# Minibinder design against a Flavobacterium DUF4252 domain-containing protein

The target was a DUF4252 domain-containing protein from Flavobacterium.

Target sequence: MKKLMVTLCLAFVAFTTQAQSFDKLEKSENVTKVMVNKSMFSFIGKMAHKEKMTAEDQKIMDFIGKITKFKMYTTTDSSLRSEMKSIAGKYRKSKEFEELLRVNDGGKEVEFLMKSGKNDEISELIMYVEGDGEQESVIFQLSLS

Starting minibinder: MKITKDELIEILDGLEAVFELLVKVAKENEIPDDSSDDSLEPMLERAINAIEEGREVVEEVEQ

Predicted structure:
């Protein structure tokens, strides 16, 4: 069976809806972006091993090993704040994500959403902070393995 | 809700510690910031601040 070639084509054709949320933010110059991928986390883990390791240091290294990606965006631009709100809304409506916490405090909204992986472990965590005026809106995605 | 408040706080604490370690390693090894307007250390500190703010909100929720 030529499933290997078909698998490559299907994987490429797979609609990338899982990553769809951030394309407009990625292209904007009015957004501060922080992206740390698995290679960077691995590099930092290696560099940190040059120093004496406490038990707490080992716990941090174990956590680093679970992180596959971190993406954060911040902005004060009103149009991009609306885009972040729309993105958070899409996660909130997704069957794959569950709202963990949503707090409104003095006009500031903070929301946490999560996607479960194997054995009820979190595989993705979304934090959304709605800002107004000069306060930044923030959204981050933490991916865990 | 599939996880507890304490489990969410544990994740945020771990993530904050990871980013603090990133800042420490970047300072100690002078990791290049490639001449962009956004240097690495201020951007990592911004991430730390956002994570810490989120953690504080979670901690204030009574359960």
């Amino acid at each position: 069976m030529k499933k290997l070639m078909v698998t490559l084509c299907l994987a490429f054709v797979a609609f990338t809806t899982q990553a769809q949320s951030f394309d407009k933010l990625e292209k904007s110059e009015n957004v501060t972006k922080v992206m740390v991928n698995k290679s960077m986390f691995s590099f930092i883990g290696k560099m940190a091993h040059k120093e004496k390791m406490t038990a707490e240091d080992q716990k941090i290294m174990d956590f680093i090993g679970k992180i596959t990606k971190f993406k954060m965006y911040t902005t004060t631009d009103s149009s991009l704040r609306s885009e972040m709100k729309s993105i958070a809304g899409k996660y909130r409506k997704s069957k794959e994500f569950e709202e963990l916490l949503r707090v409104n405090d003095g006009g500031k909204e903070v929301e946490f959403l999560m996607k479960s992986g194997k054995n009820d472990e979190i595989s993705e965590l979304i934090m959304y902070v709605e800002g107004d005026g000069e306060q930044e809106s923030v959204i981050f995605q933490l991916s865990l393995s | 809700m599939k996880i507890t408040k304490d489990e969410l706080i544990e994740i945020l604490d771990g993530l904050e510690a990871v980013f603090e370690l990133l800042v420490k390693v970047a300072k100690e090894n002078e990791i290049p910031d490639d001449s962009s307007d956004d240097s690495l250390e201020p951007m990592l500190e911004r991430a730390i601040n956002a994570i810490e703010e989120g953690r504080e909100v979670v901690e204030e929720v009574e359960q």

All structures and changes in binding described here came from prediction, not measurement.

## 1. V25A and R46K

Predicted binding improved with binder mutations V25A and R46K, and this design became the reference. In helix 1, alanine only grazed target I44 and M47, where valine had packed. In helix 2, lysine kept arginine's salt bridge to target E136 and its packing on T32, but not the hydrogen bond to T32. Binder I11, L22 and E30 gained contacts with target F63, M40 and M47, respectively. The binder may have settled more closely, though neither mutation could be credited alone.

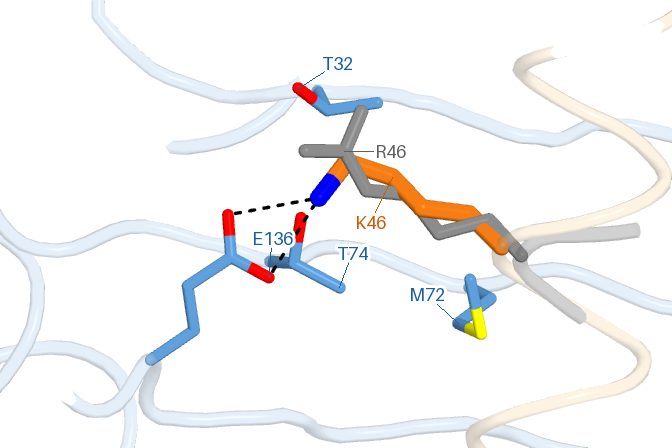
R46K near target T32, M72, T74 and E136, with the old side chain gray, the new one orange and target residues blue. Each close-up shows one of several predicted models, with close polar atoms joined by dashes; only those that persist from model to model count as bonds in the text.

## 2. L15I and E53W

Together, L15I and E53W were predicted to destabilize the complex greatly. Isoleucine in helix 1 retained leucine's partners, target F63, F70, F140 and L142. Tryptophan in helix 2 reached target V129 and Q135 but gave up the salt bridge to K108, while binder V18 lost target F63 and I67. Isoleucine's branching or tryptophan's bulk may have disturbed the fit.

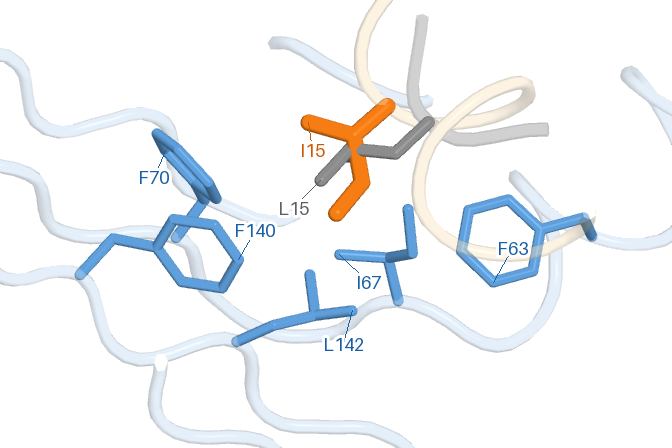
L15I among target F63, I67, F70, F140 and L142.

## 3. L15K and E30P

With L15K and E30P, predicted binding was far weaker. The complex could not be modelled confidently, leaving the new contacts unknown. Burying a charge among the target phenylalanines around binder L15 would probably be costly, although proline could also have distorted the loop where binder E30 met target M47.

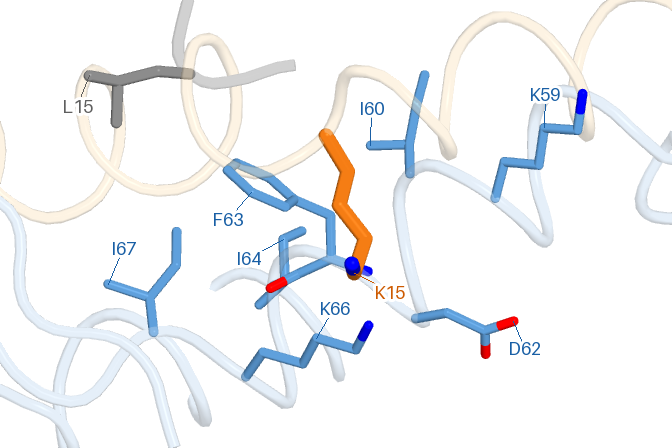
L15K laid onto the earlier design's pose, near target F63, I64, K66 and I67.

## 4. L21K and A25R

The helix 1 mutations L21K and A25R reduced predicted binding. Lysine left leucine's site on target I44 and A48 for I60, M61 and a salt bridge with D57. Arginine packed against target M47 and paired with E51. Exposed salt bridges compete with water, and these apparently did not repay the lost hydrophobic packing.

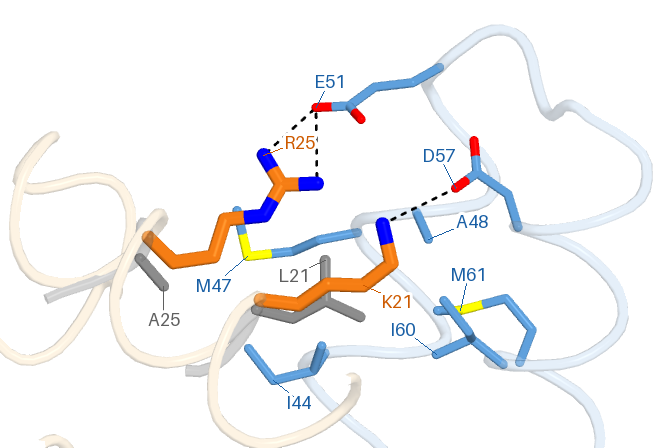
L21K and A25R near target I44, M47, A48, E51, D57, I60 and M61.

## 5. L21Q and E53L

Predicted binding was weaker with L21Q and E53L. Glutamine kept target I44 but lost A48, putting a polar amide against a nonpolar surface. Leucine at binder position 53 traded the salt bridge with target K108 for packing on V129. Either mutation could have caused the decline.

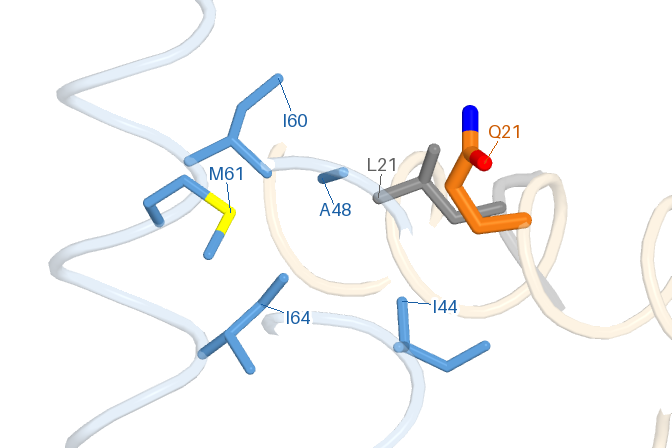
L21Q near target I44, A48, I60, M61 and I64.

## 6. I3L and D34S

I3L and D34S left predicted binding essentially unchanged, so the reference stayed. Near the binder's N-terminus, leucine held target L100 but lost M114. Loop position 34 made no lasting target contact with either side chain. The L100 site seemed to accept either hydrophobic shape.

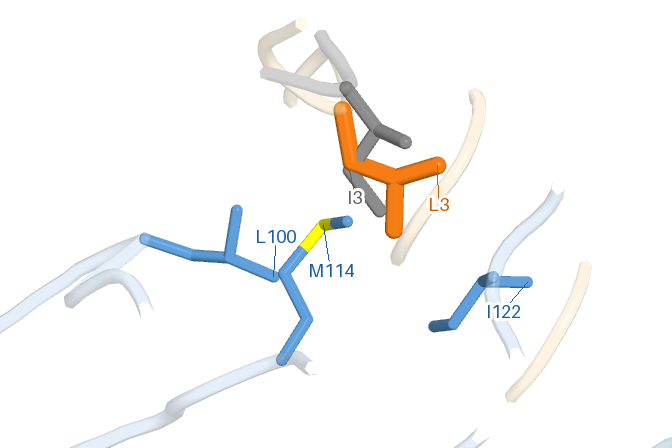
I3L beside target L100, M114 and I122.

## 7. D33K

D33K made no appreciable difference to predicted binding and was not kept. Neither aspartate nor lysine at this binder loop position consistently touched the target, which probably explained why reversing the charge mattered so little.

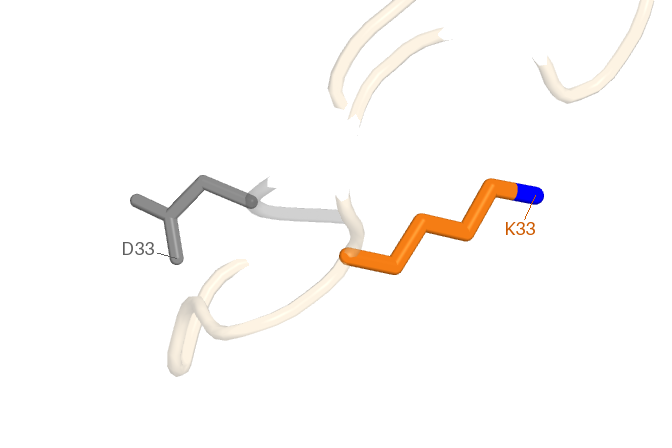
D33K, with no target residue close enough to draw.

## 8. D34T

Predicted binding was about the same with D34T, which was also set aside. Like aspartate and serine before it, threonine found no stable partner on the target, suggesting that this loop position contributed little.

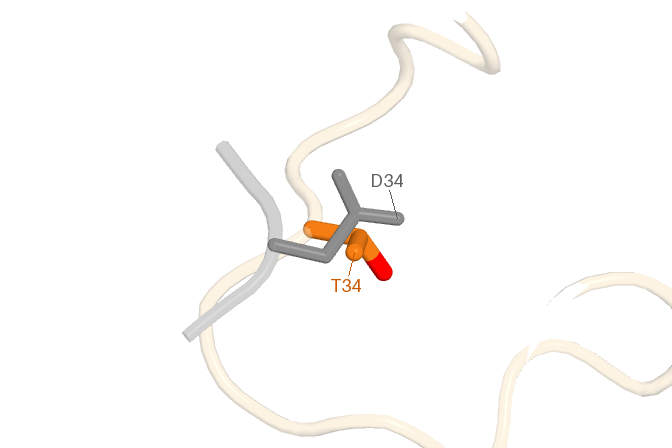
D34T, with no target residue nearby to show.

## 9. L21Y

L21Y was predicted to destabilize the complex. Tyrosine kept target I44, reached I60 and hydrogen-bonded to D57, but lost A48. As a lone mutation, it tied the loss to binder position 21, where leucine's fit against the target helix seemed worth more than a new polar contact.

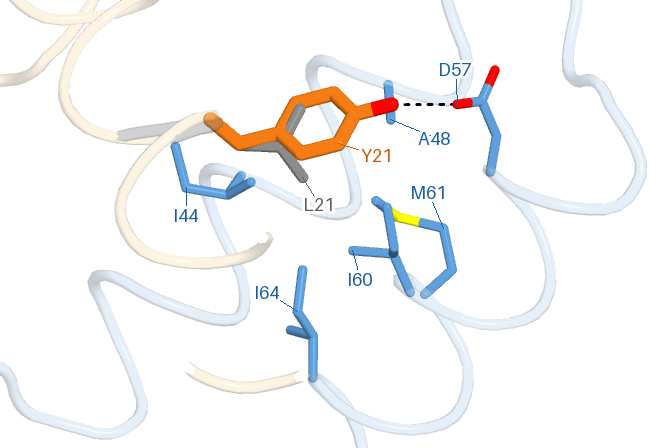
L21Y near target I44, A48, D57, I60, M61 and I64.

## 10. E60I

With E60I, predicted binding held roughly level, and the reference was retained. Glutamate at the end of binder helix 2 had sat near the like charge of target D105, which isoleucine merely brushed. Any repulsion there was probably weak.

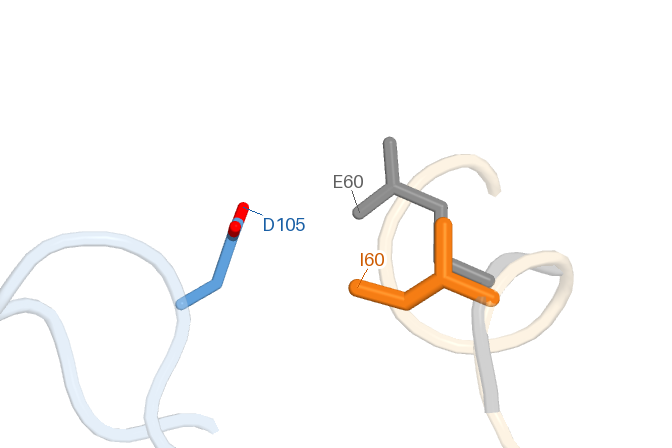
E60I beside target D105.

## 11. V18T and E53L

The pair V18T and E53L had little effect on predicted binding and was not adopted. Threonine, shaped like valine but polar, kept target F41 and I64 while losing F63 and I67. Leucine again exchanged target K108 for V129. The salt bridge therefore looked dispensable, pointing to L21Q as the likelier problem in step 5.

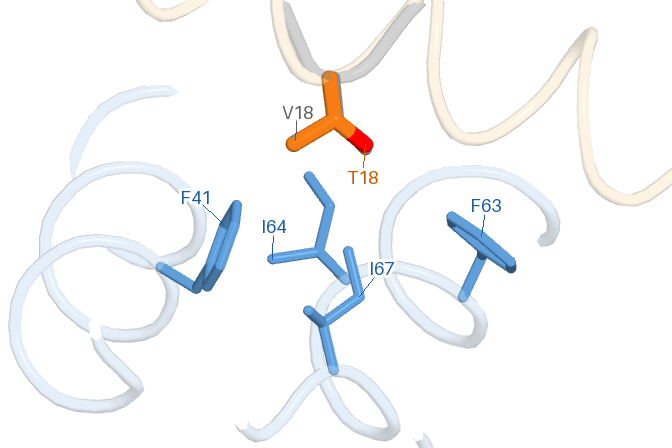
V18T among target F41, F63, I64 and I67.

## 12. V18F and L21M

Predicted binding fell with V18F and L21M. Phenylalanine kept target F41 and I64 but exchanged F63 and I67 for V36, M40 and I44. Methionine kept target I44 and gained M61, yet lost A48, as had every replacement for binder L21. That loss or crowding by the ring may have been responsible.

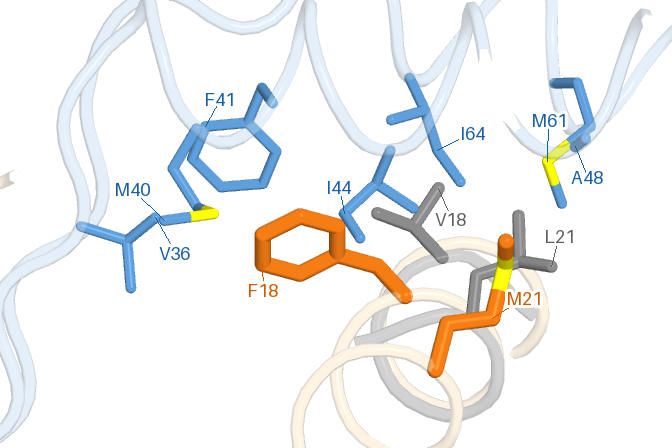
V18F and L21M near target V36, M40, F41, I44, A48, M61 and I64.

## 13. F19Q

F19Q on its own greatly reduced predicted binding. The phenylalanine in binder helix 1 had rested on V36 and F70 in the target's strands, which glutamine scarcely reached. Binder L21 also lost target A48, and gains elsewhere did not compensate. This patch appeared to need a large nonpolar side chain to cover it.

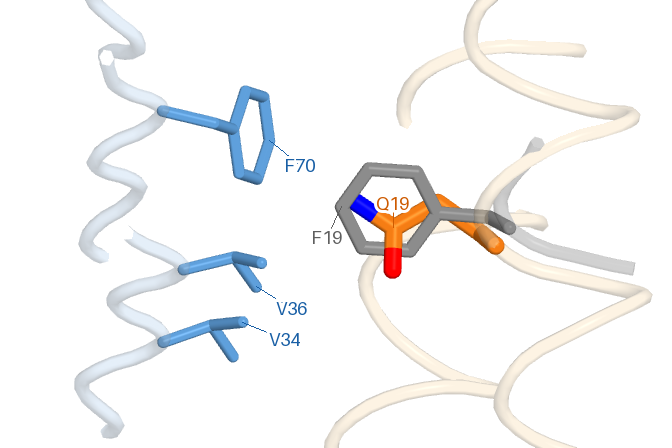
F19Q near target V34, V36 and F70.

## 14. M1H

Predicted binding barely moved with M1H, and the mutation was dropped. The binder's first residue went from packing on target D120 to grazing it, while binder I3 gained target I122. The terminal methionine seemed to matter little.

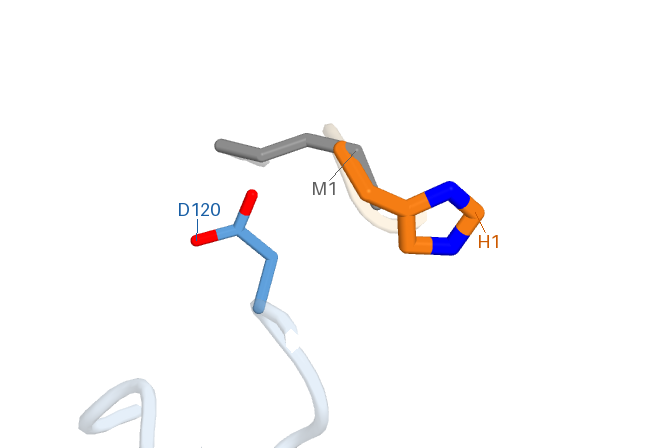
M1H beside target D120.

## 15. L12Y and L21K

Combining L12Y with L21K made predicted binding much weaker. Tyrosine in helix 1 extended beyond target F112 to L125, M127 and F140, but binder L8, I11 and L15 lost target F112, I122 and F140, respectively. Lysine packed only on target I44. The ring may have wedged its neighbors away, although its effect was not separated from that of L21K.

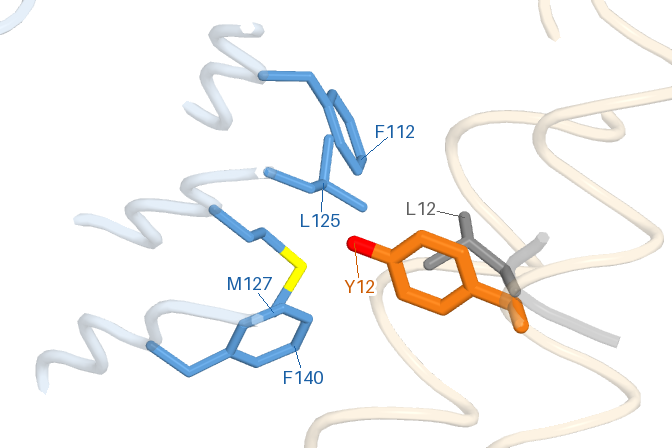
L12Y among target F112, L125, M127 and F140.

## 16. E30N

E30N left predicted binding about where it was and was not carried forward. The shorter asparagine lost target M47, and binder I31 and P32 slipped off target M40 and F43. These loop contacts apparently added little.

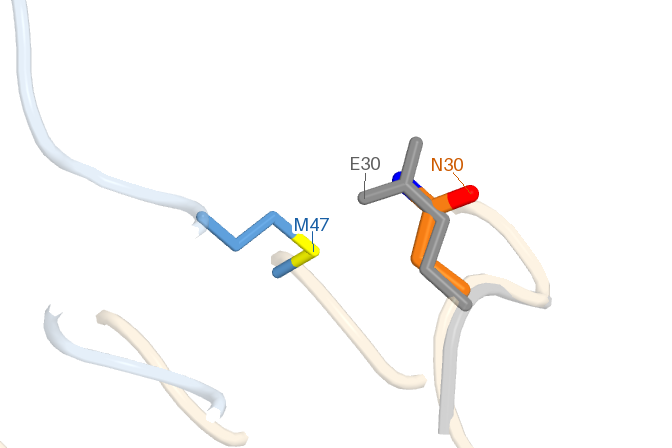
E30N near target M47.

## 17. K2L

K2L was predicted to stabilize the complex, and the variant became the new reference. Lysine near the binder's N-terminus had hardly touched target E98 and L100, whereas leucine packed against both and against M114. Binder I3 also gained target I122, and binder E60 was no longer close to target D105. Leucine probably helped by covering more of the nonpolar patch on the target's strands.

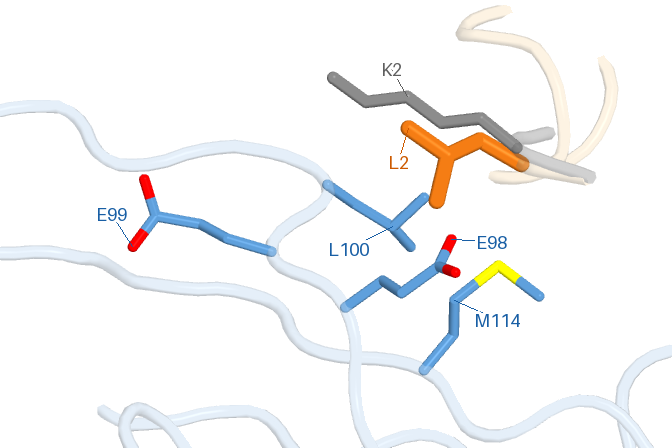
K2L beside target E98, E99, L100 and M114.

## 18. L12Y and A47Q

Predicted binding dropped sharply with L12Y and A47Q. No reliable binding arrangement emerged, so the explanation remained tentative. Alanine in binder helix 2 had sat against target F70 and M72, probably leaving little room for a longer, polar glutamine. Tyrosine may again have crowded the site at target F112.

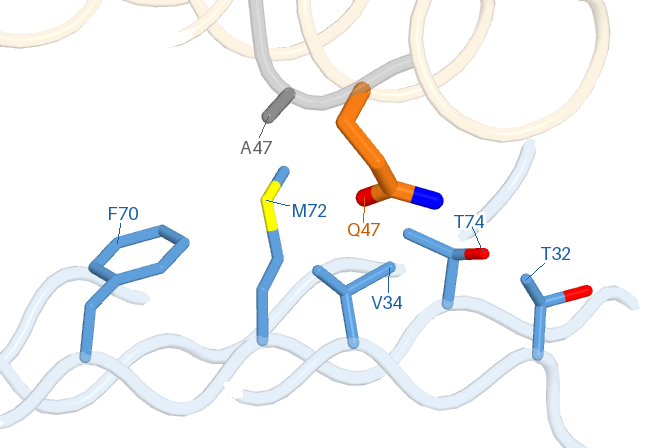
A47Q near target T32, V34, F70, M72 and T74.

## 19. V18A

V18A produced no clear change in predicted binding and was not kept. Like threonine, alanine retained target F41 and I64 but lost F63 and I67. Binder L15 also lost target F63, while binder K24 formed a salt bridge with target E51. Despite its hydrophobic surroundings, position 18 seemed to tolerate a small side chain.

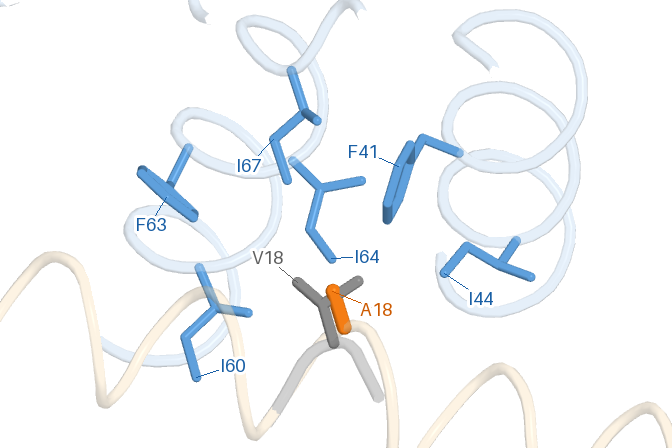
V18A among target F41, I44, I60, F63, I64 and I67.

## The final design

The best design came from step 17 and carried K2L, V25A and R46K. Its predicted binding was far stronger than the starting design's, and its interface was modelled with confidence.

Final sequence: MLITKDELIEILDGLEAVFELLVKAAKENEIPDDSSDDSLEPMLEKAINAIEEGREVVEEVEQ

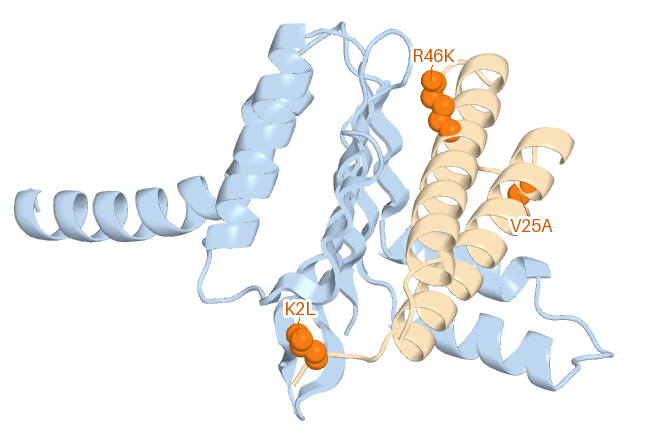
The final complex, with the target pale blue, the binder pale orange and the mutated side chains as orange spheres.

## What the predictions favored

The predictions favored a hydrophobic face on binder helix 1, spanning the target's strands and helices. Single mutations supported a large nonpolar residue, phenylalanine, at binder position 19 against target V36 and F70, and leucine at 21 against target I44 and A48. They also favored leucine over lysine at binder position 2, against target L100 and M114.

Paired mutations gave less certain support for leucine at binder position 12 on target F112, leucine at 15 in the aromatic cluster of target F63, F70 and F140, and alanine at 47 against target F70 and M72. Alanine at binder position 25 and lysine at 46, paired with target E136, were favored together. Binder L8, I11, V57, V58 and V61 added nonpolar packing but were never varied.

Binder positions 1, 30, 33, 34 and 60 tolerated substitution, as did 3 and 53 with leucine and 18 with alanine or threonine. The predictions argued against putting polar, charged or bulkier side chains into already packed hydrophobic sites, even when doing so created a salt bridge or hydrogen bond.